# Reading a nanobody interface on the nitrite reductase small subunit NirD

The target is NirD, the small subunit of nitrite reductase, from Silvimonas; the sequence used here may be one domain of it. Its partner is a nanobody, a single antibody domain that binds through loops called CDRs. Both chains are numbered sequentially from their first residue.

Target sequence: MKQFQKICALHEIPSQGARVVNTDRQSQAIALFRTADDKVYALDDHCPHKGGALSHGLVFGGAVACPLHNFKVDLATGGAMAPEQGQVPCHTVEVRDGEVWLAVS

Starting nanobody: QVQLVESGGGLVQAGASLRLSCAASGSFFYIVGDSMGWYRQAPGKQRELVAAIILANNKPNYADSVKGRFTISRDRAKNMVYLQMNSLKPEDTAVYYCNFKPEGEGGPEDSWGQGTQVTVSS

Co-folded model of the target and the binder:
């Protein structure tokens, strides 16, 4: 059974925006993305193309566009959208009674 | 919920030094504004803040009564927070508790360690 940590309330993530989560031992932050329908996705906060912070990107539908040049990442899979290539690691996140829970390791 | 374990307490004479350690077990997440720190409680008194450090930027904050004598620090790689206590006084006698304090409105509740006794004799 995965262990989860409560991070924040859902309303503390901007709609169609992101909130950055830091880790205790890793330099790589995680971005929590909230879509317009209040689903939450967790990806490494790293654009696969040029390494910018994905959390600064434009969230629309089920995707986020890299802030530097509109490189699009599918929020559910972490995959770059065609014709681009690349992968952003995803993390397990759940919304429970208006609270956001992120899986530890 | 992060688990916190304190160590380093003891009985010392006034003027001595002690270093308290707090180990956070397992991995944990934090957002901007979240802090770890130390509180203390003497018999018959309310628990009071001693020192805290904001995890995102390592910015410390101290109670006036310990400023200049105590130093809080963090080893992120080891998940450790330390309290260096210099020039100890009998009024520093208390149980010292490690704390993780989330900032947000709806986030997790505070996490607390079991406490470690510090006794300063005159």
């Amino acid at each position: 059974m995965k262990q989860f940590q409560k991070i924040c309330a859902l309303h503390e993530i901007p709609s169609q925006g992101a909130r950055v989560v830091n880790t205790d031992r890793q330099s790589q932050a995680i971005a929590l993305f909230r879509t317009a329908d209040d689903k939450v996705y967790a990806l490494d906060d790293h654009c696969p193309h040029k390494g910018g912070a994905l959390s600064h990107g434009l969230v629309f539908g089920g995707a986020v566009a890299c802030p530097l040049h509109n490189f699009k990442v599918d929020l559910a899979t972490g995959g770059a959208m065609a014709p681009e290539q690349g992968q952003v690691p995803c993390h397990t996140v759940e919304v429970r009674d208006g609270e956001v829970w992120l899986a530890v390791s | 919920q992060v688990q916190l374990v304190e160590s380093g307490g003891g009985l010392v004479q006034a003027g001595a030094s002690l270093r308290l350690s707090c180990a956070a077990s397992g991995s944990f997440f934090y957002i901007v504004g979240d802090s770890m720190g130390w509180y203390r409680q003497a018999p018959g008194k309310q628990r009071e803040l001693v020192a805290a450090i904001i995890l995102a930027n390592n910015k410390p904050n101290y109670a006036d009564s310990v400023k200049g004598r105590f130093t809080i620090s963090r080893d992120r790689a080891k998940n450790m927070v330390y309290l260096q206590m210099n020039s100890l006084k009998p009024e520093d006698t208390a149980v010292y508790y490690c704390n993780f304090k989330p900032e947000g409105e709806g986030g997790p509740e505070d996490s607390w360690g079991q406490g470690t006794q510090v006794t300063v004799s005159s």

Every structure here is modelled, and every change in binding is a computer's estimate from those models, not a laboratory measurement.

## The site and the starting contacts

The site on the target combines strand residues (Gln5 to Ala9, Arg19 to Thr23, Ile30, Glu99, Leu102, Ala103), a loop from Asp24 to Ser27, Val104, and a short helical stretch at His11 and Glu12.

In the starting model, the nanobody's CDR1 lies along the strands. Its Phe29 packs among target Gln5, Ile7, Val21, Thr23, Ile30, Leu102, Ala103 and Val104, while the backbone of its Tyr30 pairs with that of target Asn22. CDR3 adds Glu105 near target Glu12 and Pro108 against target Lys6 and Ile7. Each candidate below changes the reference, which is the best design so far.

## CDR1 along the strands

Problem: The candidate combines Ser27Asn and Ile31Met, both in CDR1. Does predicted binding rise or fall?

Solution: Predicted binding is stronger, and both replacements enter the reference. Ser27 only grazes target Asp24 and Val104; Asn27 packs on Arg25 and Val104 and its side chain hydrogen-bonds to the backbone of Val104. Ile31 touches Val21 alone, whereas Met31 reaches Ile7, Cys8, Arg19 and Val21. Methionine's longer non-polar side chain may suit this surface, though the two replacements are not separated. Some contacts from Phe28 to target Asp24 are lost.

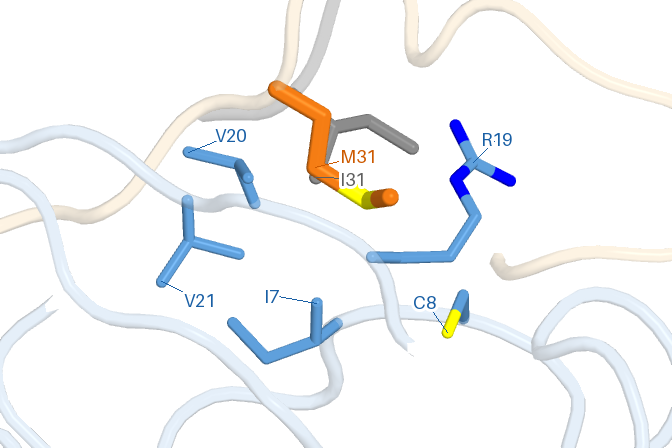
Close-up of Ile31Met, with the old side chain gray, the new one orange and target residues Ile7, Cys8, Arg19, Val20 and Val21 blue. Here and below, any dashes link polar atoms that lie close in one sampled model; the discussion ignores those that don't recur across predictions.

Problem: Next come Tyr30Thr in CDR1 and Gly106Ile in CDR3. What happens to the estimate?

Solution: Predicted binding is much weaker, so the reference is unchanged. Tyr30 pairs with the backbone of target Asn22, packs on Asn22, Thr23 and Asp24, and hydrogen-bonds to Asp24. Gly106 lies lightly against Ala9, His11 and Glu12. The model places neither new residue with confidence. Threonine's smaller side chain probably cannot replace the tyrosine ring, but Gly106Ile may share the blame.

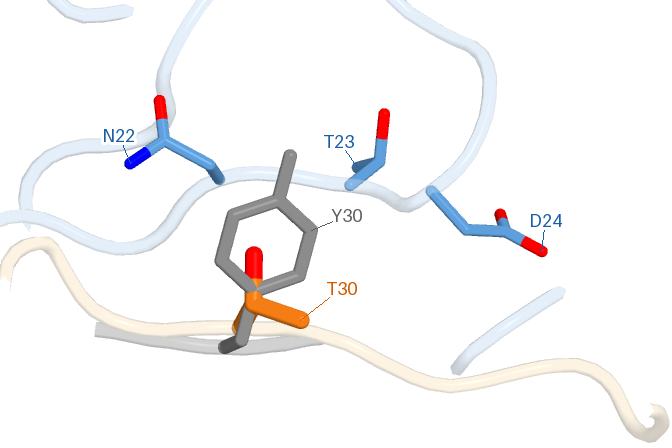
Close-up of Tyr30Thr, with target residues Asn22, Thr23 and Asp24.

Problem: Phe29Thr in CDR1 is paired with Glu105Gly in CDR3. Is this candidate better or worse than the reference?

Solution: Much weaker predicted binding; neither replacement is kept. Phe29 packs on target Gln5, Ile7, Thr23, Leu102, Ala103 and Val104, while Glu105 has only a light touch on Glu12. Neither new residue gets a reliable position. Losing the large aromatic side chain is a likely cause, though this pair cannot prove it.

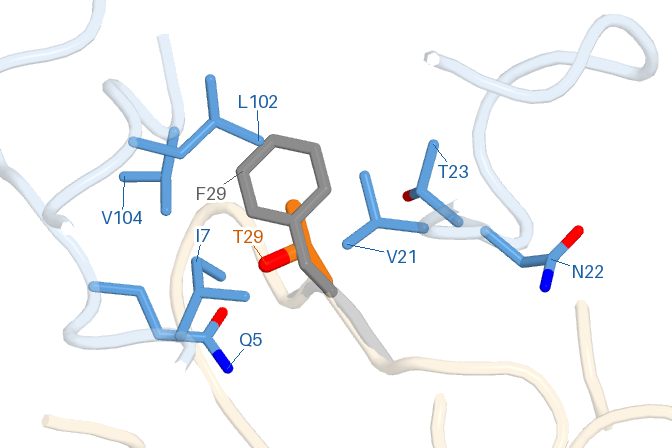
Close-up of Phe29Thr laid onto the earlier design's pose, with target residues Gln5, Ile7, Val21, Asn22, Thr23, Leu102 and Val104.

Problem: Phe29Asp now stands alone. How does the same position take a charged residue?

Solution: Predicted binding is again much weaker, and the reference keeps Phe29. Here the loss belongs to one replacement. Phenylalanine's contacts with target Ile7, Leu102, Ala103 and Val104 are largely non-polar, and aspartate is small and negatively charged, which probably suits them poorly. Its modelled position is too uncertain to list new contacts.

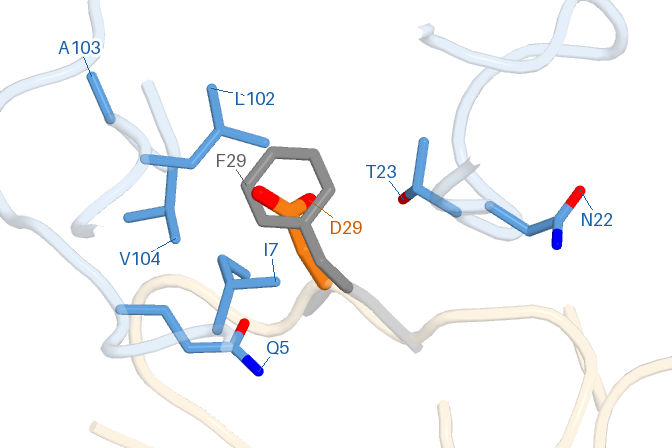
Close-up of Phe29Asp laid onto the earlier design's pose, with target residues Gln5, Ile7, Asn22, Thr23, Leu102, Ala103 and Val104.

Problem: Gly26Asp and Tyr30Asn are made together in CDR1. Which way does the prediction move?

Solution: Predicted binding is weaker, and the reference stands. Gly26 merely brushes target Arg25, while Tyr30 has its backbone pairing with Asn22 and its side-chain contacts with Asn22, Thr23 and Asp24. With neither replacement confidently placed, the contacts cannot say which one costs more.

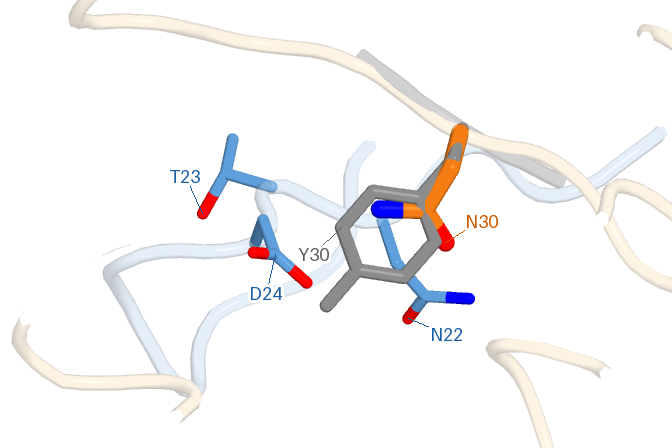
Close-up of Tyr30Asn, with target residues Asn22, Thr23 and Asp24.

## CDR3 beside the helix

Problem: Gly104Arg puts a long, positively charged side chain into CDR3. What does it do on its own?

Solution: Predicted binding is stronger, and Arg104 joins the reference. Gly104 hardly meets target Glu12. Arg104 packs on Ile7, Cys8 and Glu12, and its side chain hydrogen-bonds to the backbone of Ile7. A plausible reason is reach: arginine can span a distance that glycine, with no side chain, cannot.

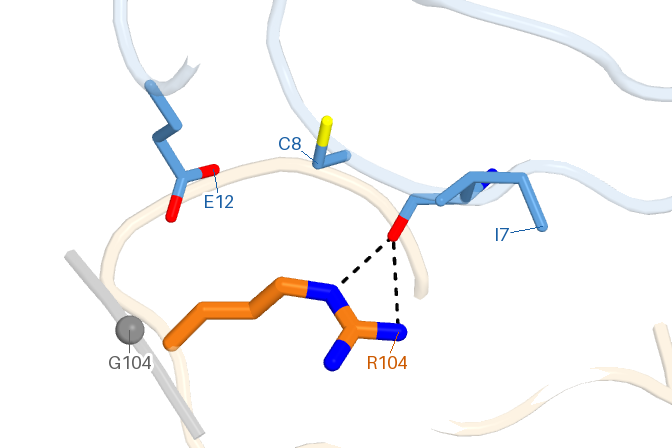
Close-up of Gly104Arg, with target residues Ile7, Cys8 and Glu12.

## Both loops around the strand edge

Problem: Phe28Trp and Val32Glu come together in CDR1. Is the new candidate an improvement?

Solution: It is: predicted binding is stronger, and both replacements are carried forward. The backbone of Phe28 bonds to target Thr23. Trp28 keeps that bond, adds backbone bonding to Asp24 and packs on Asp24. Val32 has no steady contact, and Glu32 comes only lightly near Arg19 and Val20. Tryptophan's larger aromatic surface may help, but Val32Glu could contribute too.

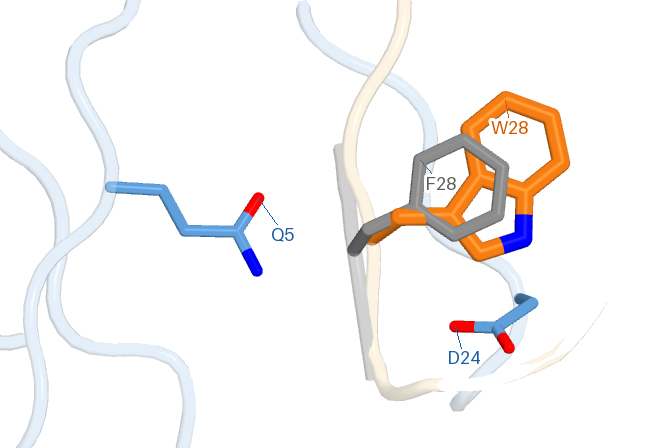
Close-up of Phe28Trp, with target residues Gln5 and Asp24.

Problem: Trp28Phe restores the starting residue in CDR1, while Gly106Lys changes CDR3. Where does the estimate go?

Solution: Predicted binding is weaker, so Trp28 and Gly106 remain. Phe28 retains the bond to target Thr23 but loses the contacts with Asp24. Lys106 gives up glycine's backbone bond to Glu12 for light touches on Ala9, His11 and Glu12. Both positions lose something, and their effects cannot be divided. New Tyr30 contacts with Asp24 do not make up the difference.

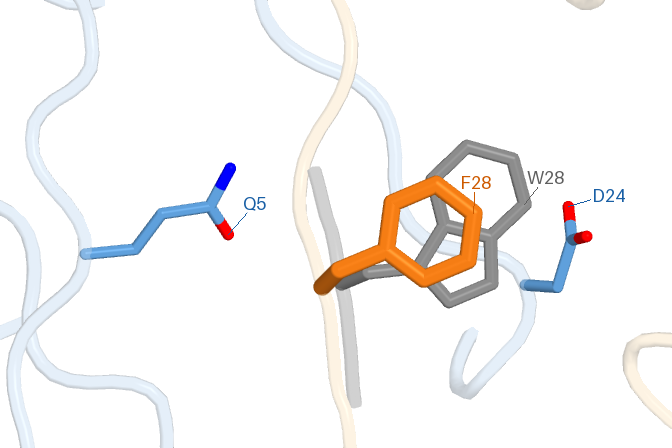
Close-up of Trp28Phe, with target residues Gln5 and Asp24.

Problem: Phe29Leu swaps one non-polar residue for another in CDR1, and Arg104Ser shortens a CDR3 side chain. How much does this matter?

Solution: A great deal: predicted binding is much weaker, and the reference does not change. Leu29 still packs on target Gln5, Ile7, Val21, Thr23, Leu102 and Val104, but not Ala103. Ser104 exchanges arginine's bond to the Ile7 backbone for a bond to Glu12 and packing on Cys8. Leucine's lack of an aromatic ring may matter, though Arg104Ser could account for part of the fall.

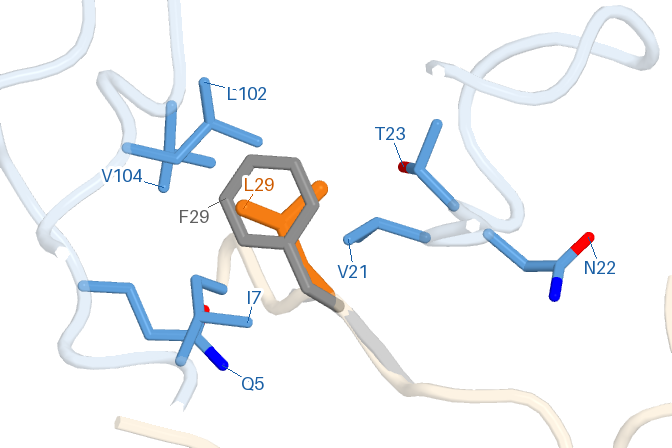
Close-up of Phe29Leu, with target residues Gln5, Ile7, Val21, Asn22, Thr23, Leu102 and Val104.

Problem: Trp28His is joined by Pro108Asp, near the end of CDR3. Does the pair hold up?

Solution: Predicted binding is much weaker, and neither replacement is adopted. His28 loses tryptophan's contacts with target Asp24, bonding instead to Gln5 and Thr23 and packing on Val104. Pro108 lightly touches Lys6 and Ile7; Asp108 has no steady contact. Arg104 also loses its bond to Ile7. The histidine ring is smaller than tryptophan's, which may contribute, but the pair leaves the main cause open.

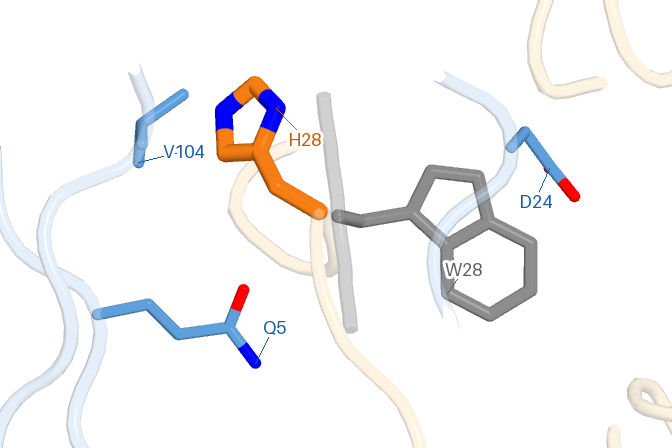
Close-up of Trp28His, with target residues Gln5, Asp24 and Val104.

Problem: Phe29Asn and Arg104Gln place a polar, uncharged residue in each loop. What is the result?

Solution: Predicted binding is much weaker; the reference retains Phe29 and Arg104. The phenylalanine packs across target Gln5, Ile7, Val21, Thr23, Leu102, Ala103 and Val104, and the arginine bonds to the Ile7 backbone. Neither newcomer has a dependable modelled position. Asparagine's polarity is probably a poor match for the largely non-polar neighbors of Phe29, with the share due to Arg104Gln unknown.

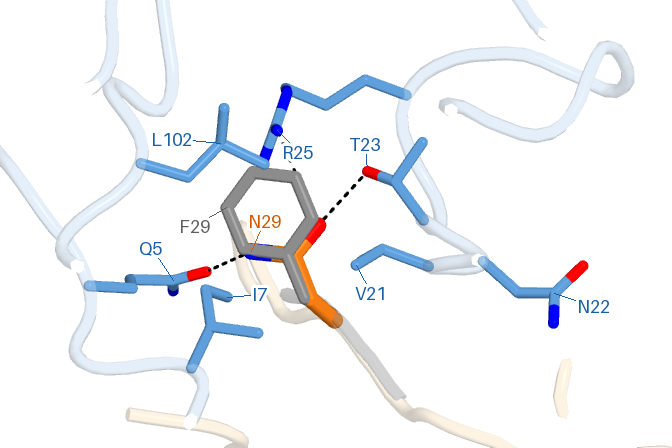
Close-up of Phe29Asn, with target residues Gln5, Ile7, Val21, Asn22, Thr23, Arg25 and Leu102.

Problem: Tyr30Leu in CDR1 is tested with Arg104Gln in CDR3. Can these side chains serve instead?

Solution: Not according to the model: predicted binding is much weaker, and both are left out. Leu30 keeps the backbone pairing with target Asn22 but packs on Asp24 rather than Asn22. Gln104 bonds to Arg19 instead of the Ile7 backbone. Trp28 shifts as well, gaining contacts with Gln3 and Gln5 while losing its bond to Thr23 and its packing on Asp24. With so much moving, no single cause stands out.

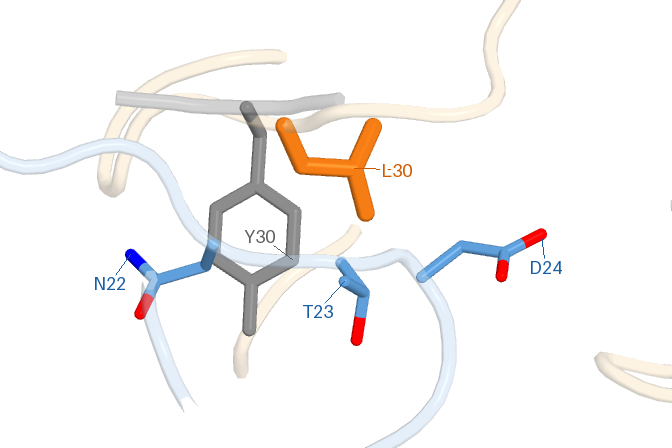
Close-up of Tyr30Leu, with target residues Asn22, Thr23 and Asp24.

Problem: Gly26Glu and Gly107Leu give side chains to two glycines, one in each loop. How does the candidate compare?

Solution: Predicted binding is weaker, and the glycines stay. Gly26 lightly meets target Gln5 and Asp24, while Glu26 has no steady contact. Leu107 moves from glycine's faint contacts with Lys6, Ile7, Cys8 and Glu99 to equally faint ones with Lys6, Ala9 and Glu12. Elsewhere, Glu105 loses its backbone bond to Glu12 and Trp28 its packing on Asp24. Placing a negative charge near Asp24 may be unhelpful, but Gly107Leu is not ruled out.

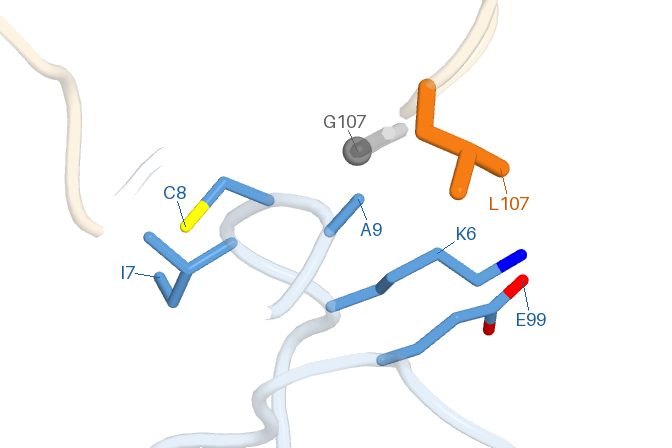
Close-up of Gly107Leu, with target residues Lys6, Ile7, Cys8, Ala9 and Glu99.

Problem: Phe29Ile and Tyr30His alter two neighbors in CDR1. Does the loop tolerate them?

Solution: Predicted binding is much weaker, so the reference remains in place. Ile29 packs on target Gln5, Ile7, Val21, Leu102 and Val104, but loses Thr23 and Ala103. His30 keeps both the backbone pairing and the packing with Asn22. The visible loss is therefore greater at position 29, perhaps because isoleucine has no aromatic ring, though the pair does not settle it.

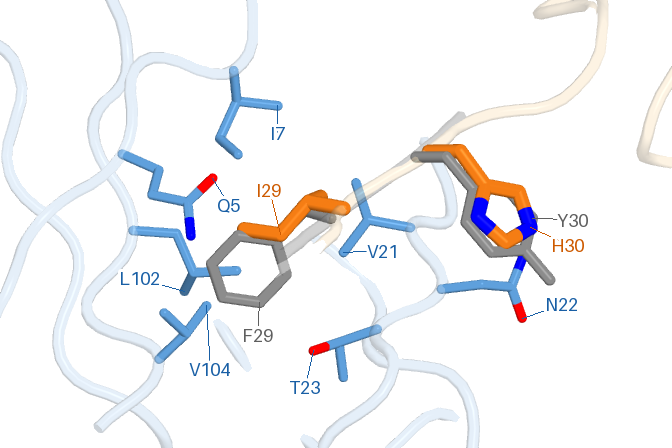
Close-up of Phe29Ile and Tyr30His, with target residues Gln5, Ile7, Val21, Asn22, Thr23, Leu102 and Val104.

## Position 30 on its own

Problem: Tyr30Asn returns, this time without a partner. What does the single replacement show?

Solution: Predicted binding is weaker, and Tyr30 is retained. Asn30 preserves the backbone pairing with target Asn22 but not the packing on it. Trp28 loses its bond to Thr23, while framework Asn79 gains one to the backbone of Asp24. The smaller side chain probably covers too little of the target.

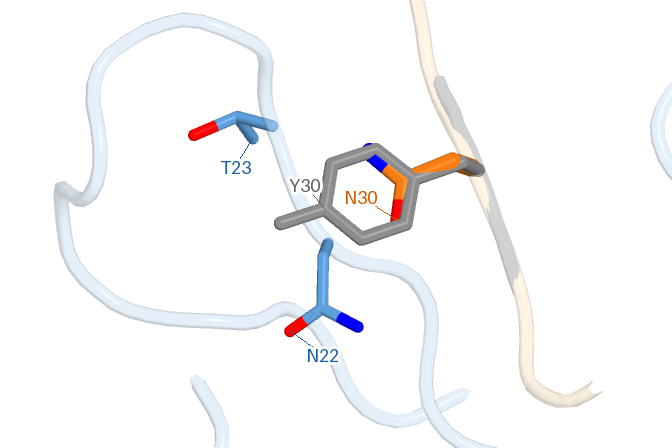
Close-up of Tyr30Asn in the later reference, with target residues Asn22 and Thr23.

## The far stretch of CDR3

Problem: Gly106Ser adds a small polar side chain in CDR3. Is that enough to shift the estimate?

Solution: Predicted binding is about the same, and the reference keeps Gly106. Ser106 maintains the backbone bond to target Glu12, adds a side-chain bond to Glu99 and packs on Ala9. Glu105 also packs on Glu12. The contacts do not explain why these additions bring no clear gain.

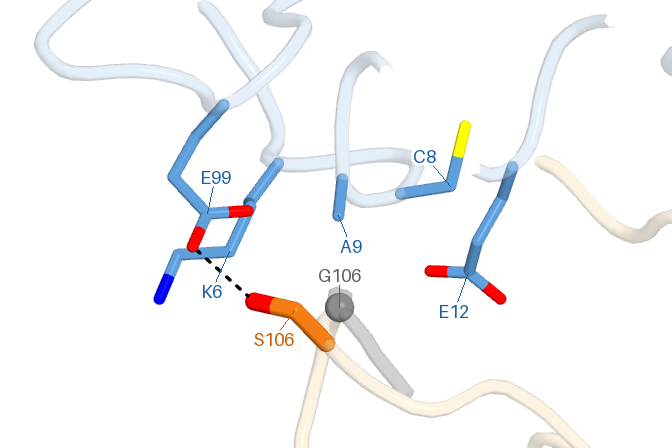
Close-up of Gly106Ser, with target residues Lys6, Cys8, Ala9, Glu12 and Glu99.

Problem: Pro108Ser is made alone. What follows from exchanging this proline?

Solution: Predicted binding is much weaker, and Pro108 stays. Proline only lightly touches target Lys6 and Ile7, whereas Ser108 forms hydrogen bonds to the backbone of Lys6 through both its own backbone and its side chain. The listed contacts would suggest a gain, so they do not explain the loss.

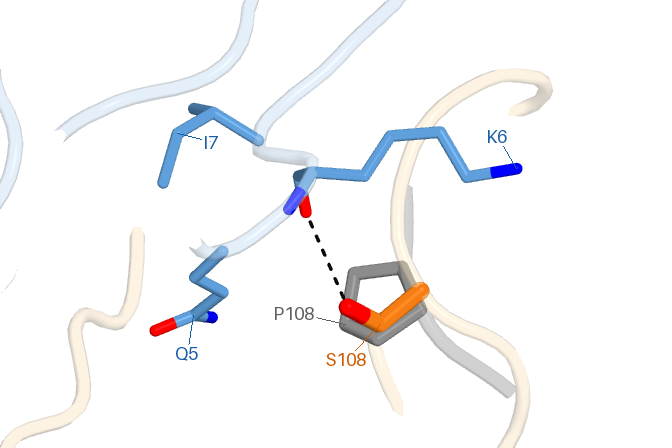
Close-up of Pro108Ser, with target residues Gln5, Lys6 and Ile7.

Problem: Phe29Trp enlarges the aromatic residue in CDR1, and Gly106Leu adds bulk in CDR3. Where does predicted binding end up?

Solution: It is much weaker, and neither replacement is accepted. Trp29 packs on target Ile7, Val21, Asn22, Thr23, Ile30 and Leu102, but loses Gln5, Ala103 and Val104. Leu106 keeps the bond to Glu12 and gains backbone pairing and packing with Ala9. Tryptophan may be too large for the place phenylalanine fills, although Gly106Leu may add to the loss.

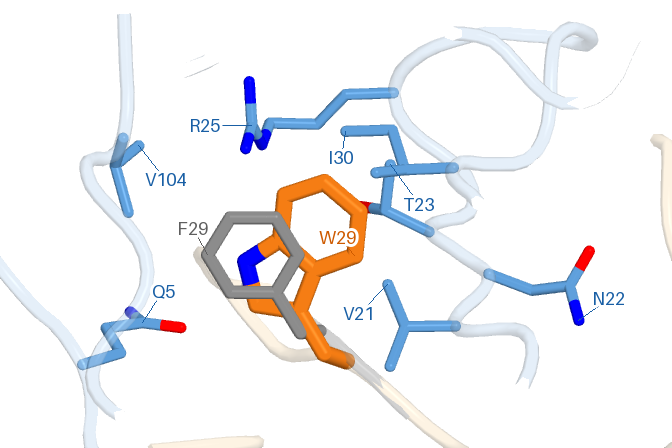
Close-up of Phe29Trp, with target residues Gln5, Val21, Asn22, Thr23, Arg25, Ile30 and Val104.

## The final design

The last reference is the overall best. It carries Ser27Asn, Phe28Trp, Ile31Met, Val32Glu and Gly104Arg, and its predicted binding is far stronger than the starting design's. The modelled interface is only moderately confident.

Final nanobody: QVQLVESGGGLVQAGASLRLSCAASGNWFYMEGDSMGWYRQAPGKQRELVAAIILANNKPNYADSVKGRFTISRDRAKNMVYLQMNSLKPEDTAVYYCNFKPEREGGPEDSWGQGTQVTVSS

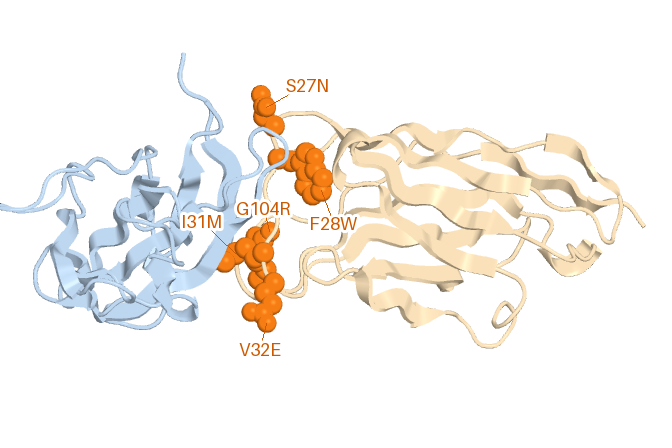
The whole final complex, with the target pale blue, the binder pale orange and the side chains that differ from the start shown as orange spheres.

## What this target wants from a binder

The predictions favor a phenylalanine at binder position 29, set among target Gln5, Ile7, Val21, Thr23, Leu102, Ala103 and Val104. Small, polar, charged, branched and larger aromatic replacements all fare much worse there, although only aspartate is tested alone.

Beside it, they favor tyrosine at position 30. Asparagine alone weakens predicted binding even with the backbone pairing to target Asn22 intact, so the side chain seems to matter. Tryptophan at position 28, near target Asp24, and methionine at position 31, across Ile7, Cys8, Arg19 and Val21, also look favorable, but each arrives with another replacement. The same doubt covers Asn27 and Glu32.

In CDR3, a long, positively charged arginine at position 104 is favored by a test of its own, reaching the backbone of target Ile7. Serine and glutamine there appear only in weaker pairs. Pro108 is best left alone, for reasons the contacts do not reveal. Gly106 accepts serine without clear benefit, while bulkier residues there appear only in weaker combinations. Changes at Gly26 and Gly107 are likewise unpromising but unresolved.

The broader lesson is that extra hydrogen bonds do not guarantee a better prediction. Here it pays first to preserve the aromatic pair at positions 29 and 30, then to seek added reach around it.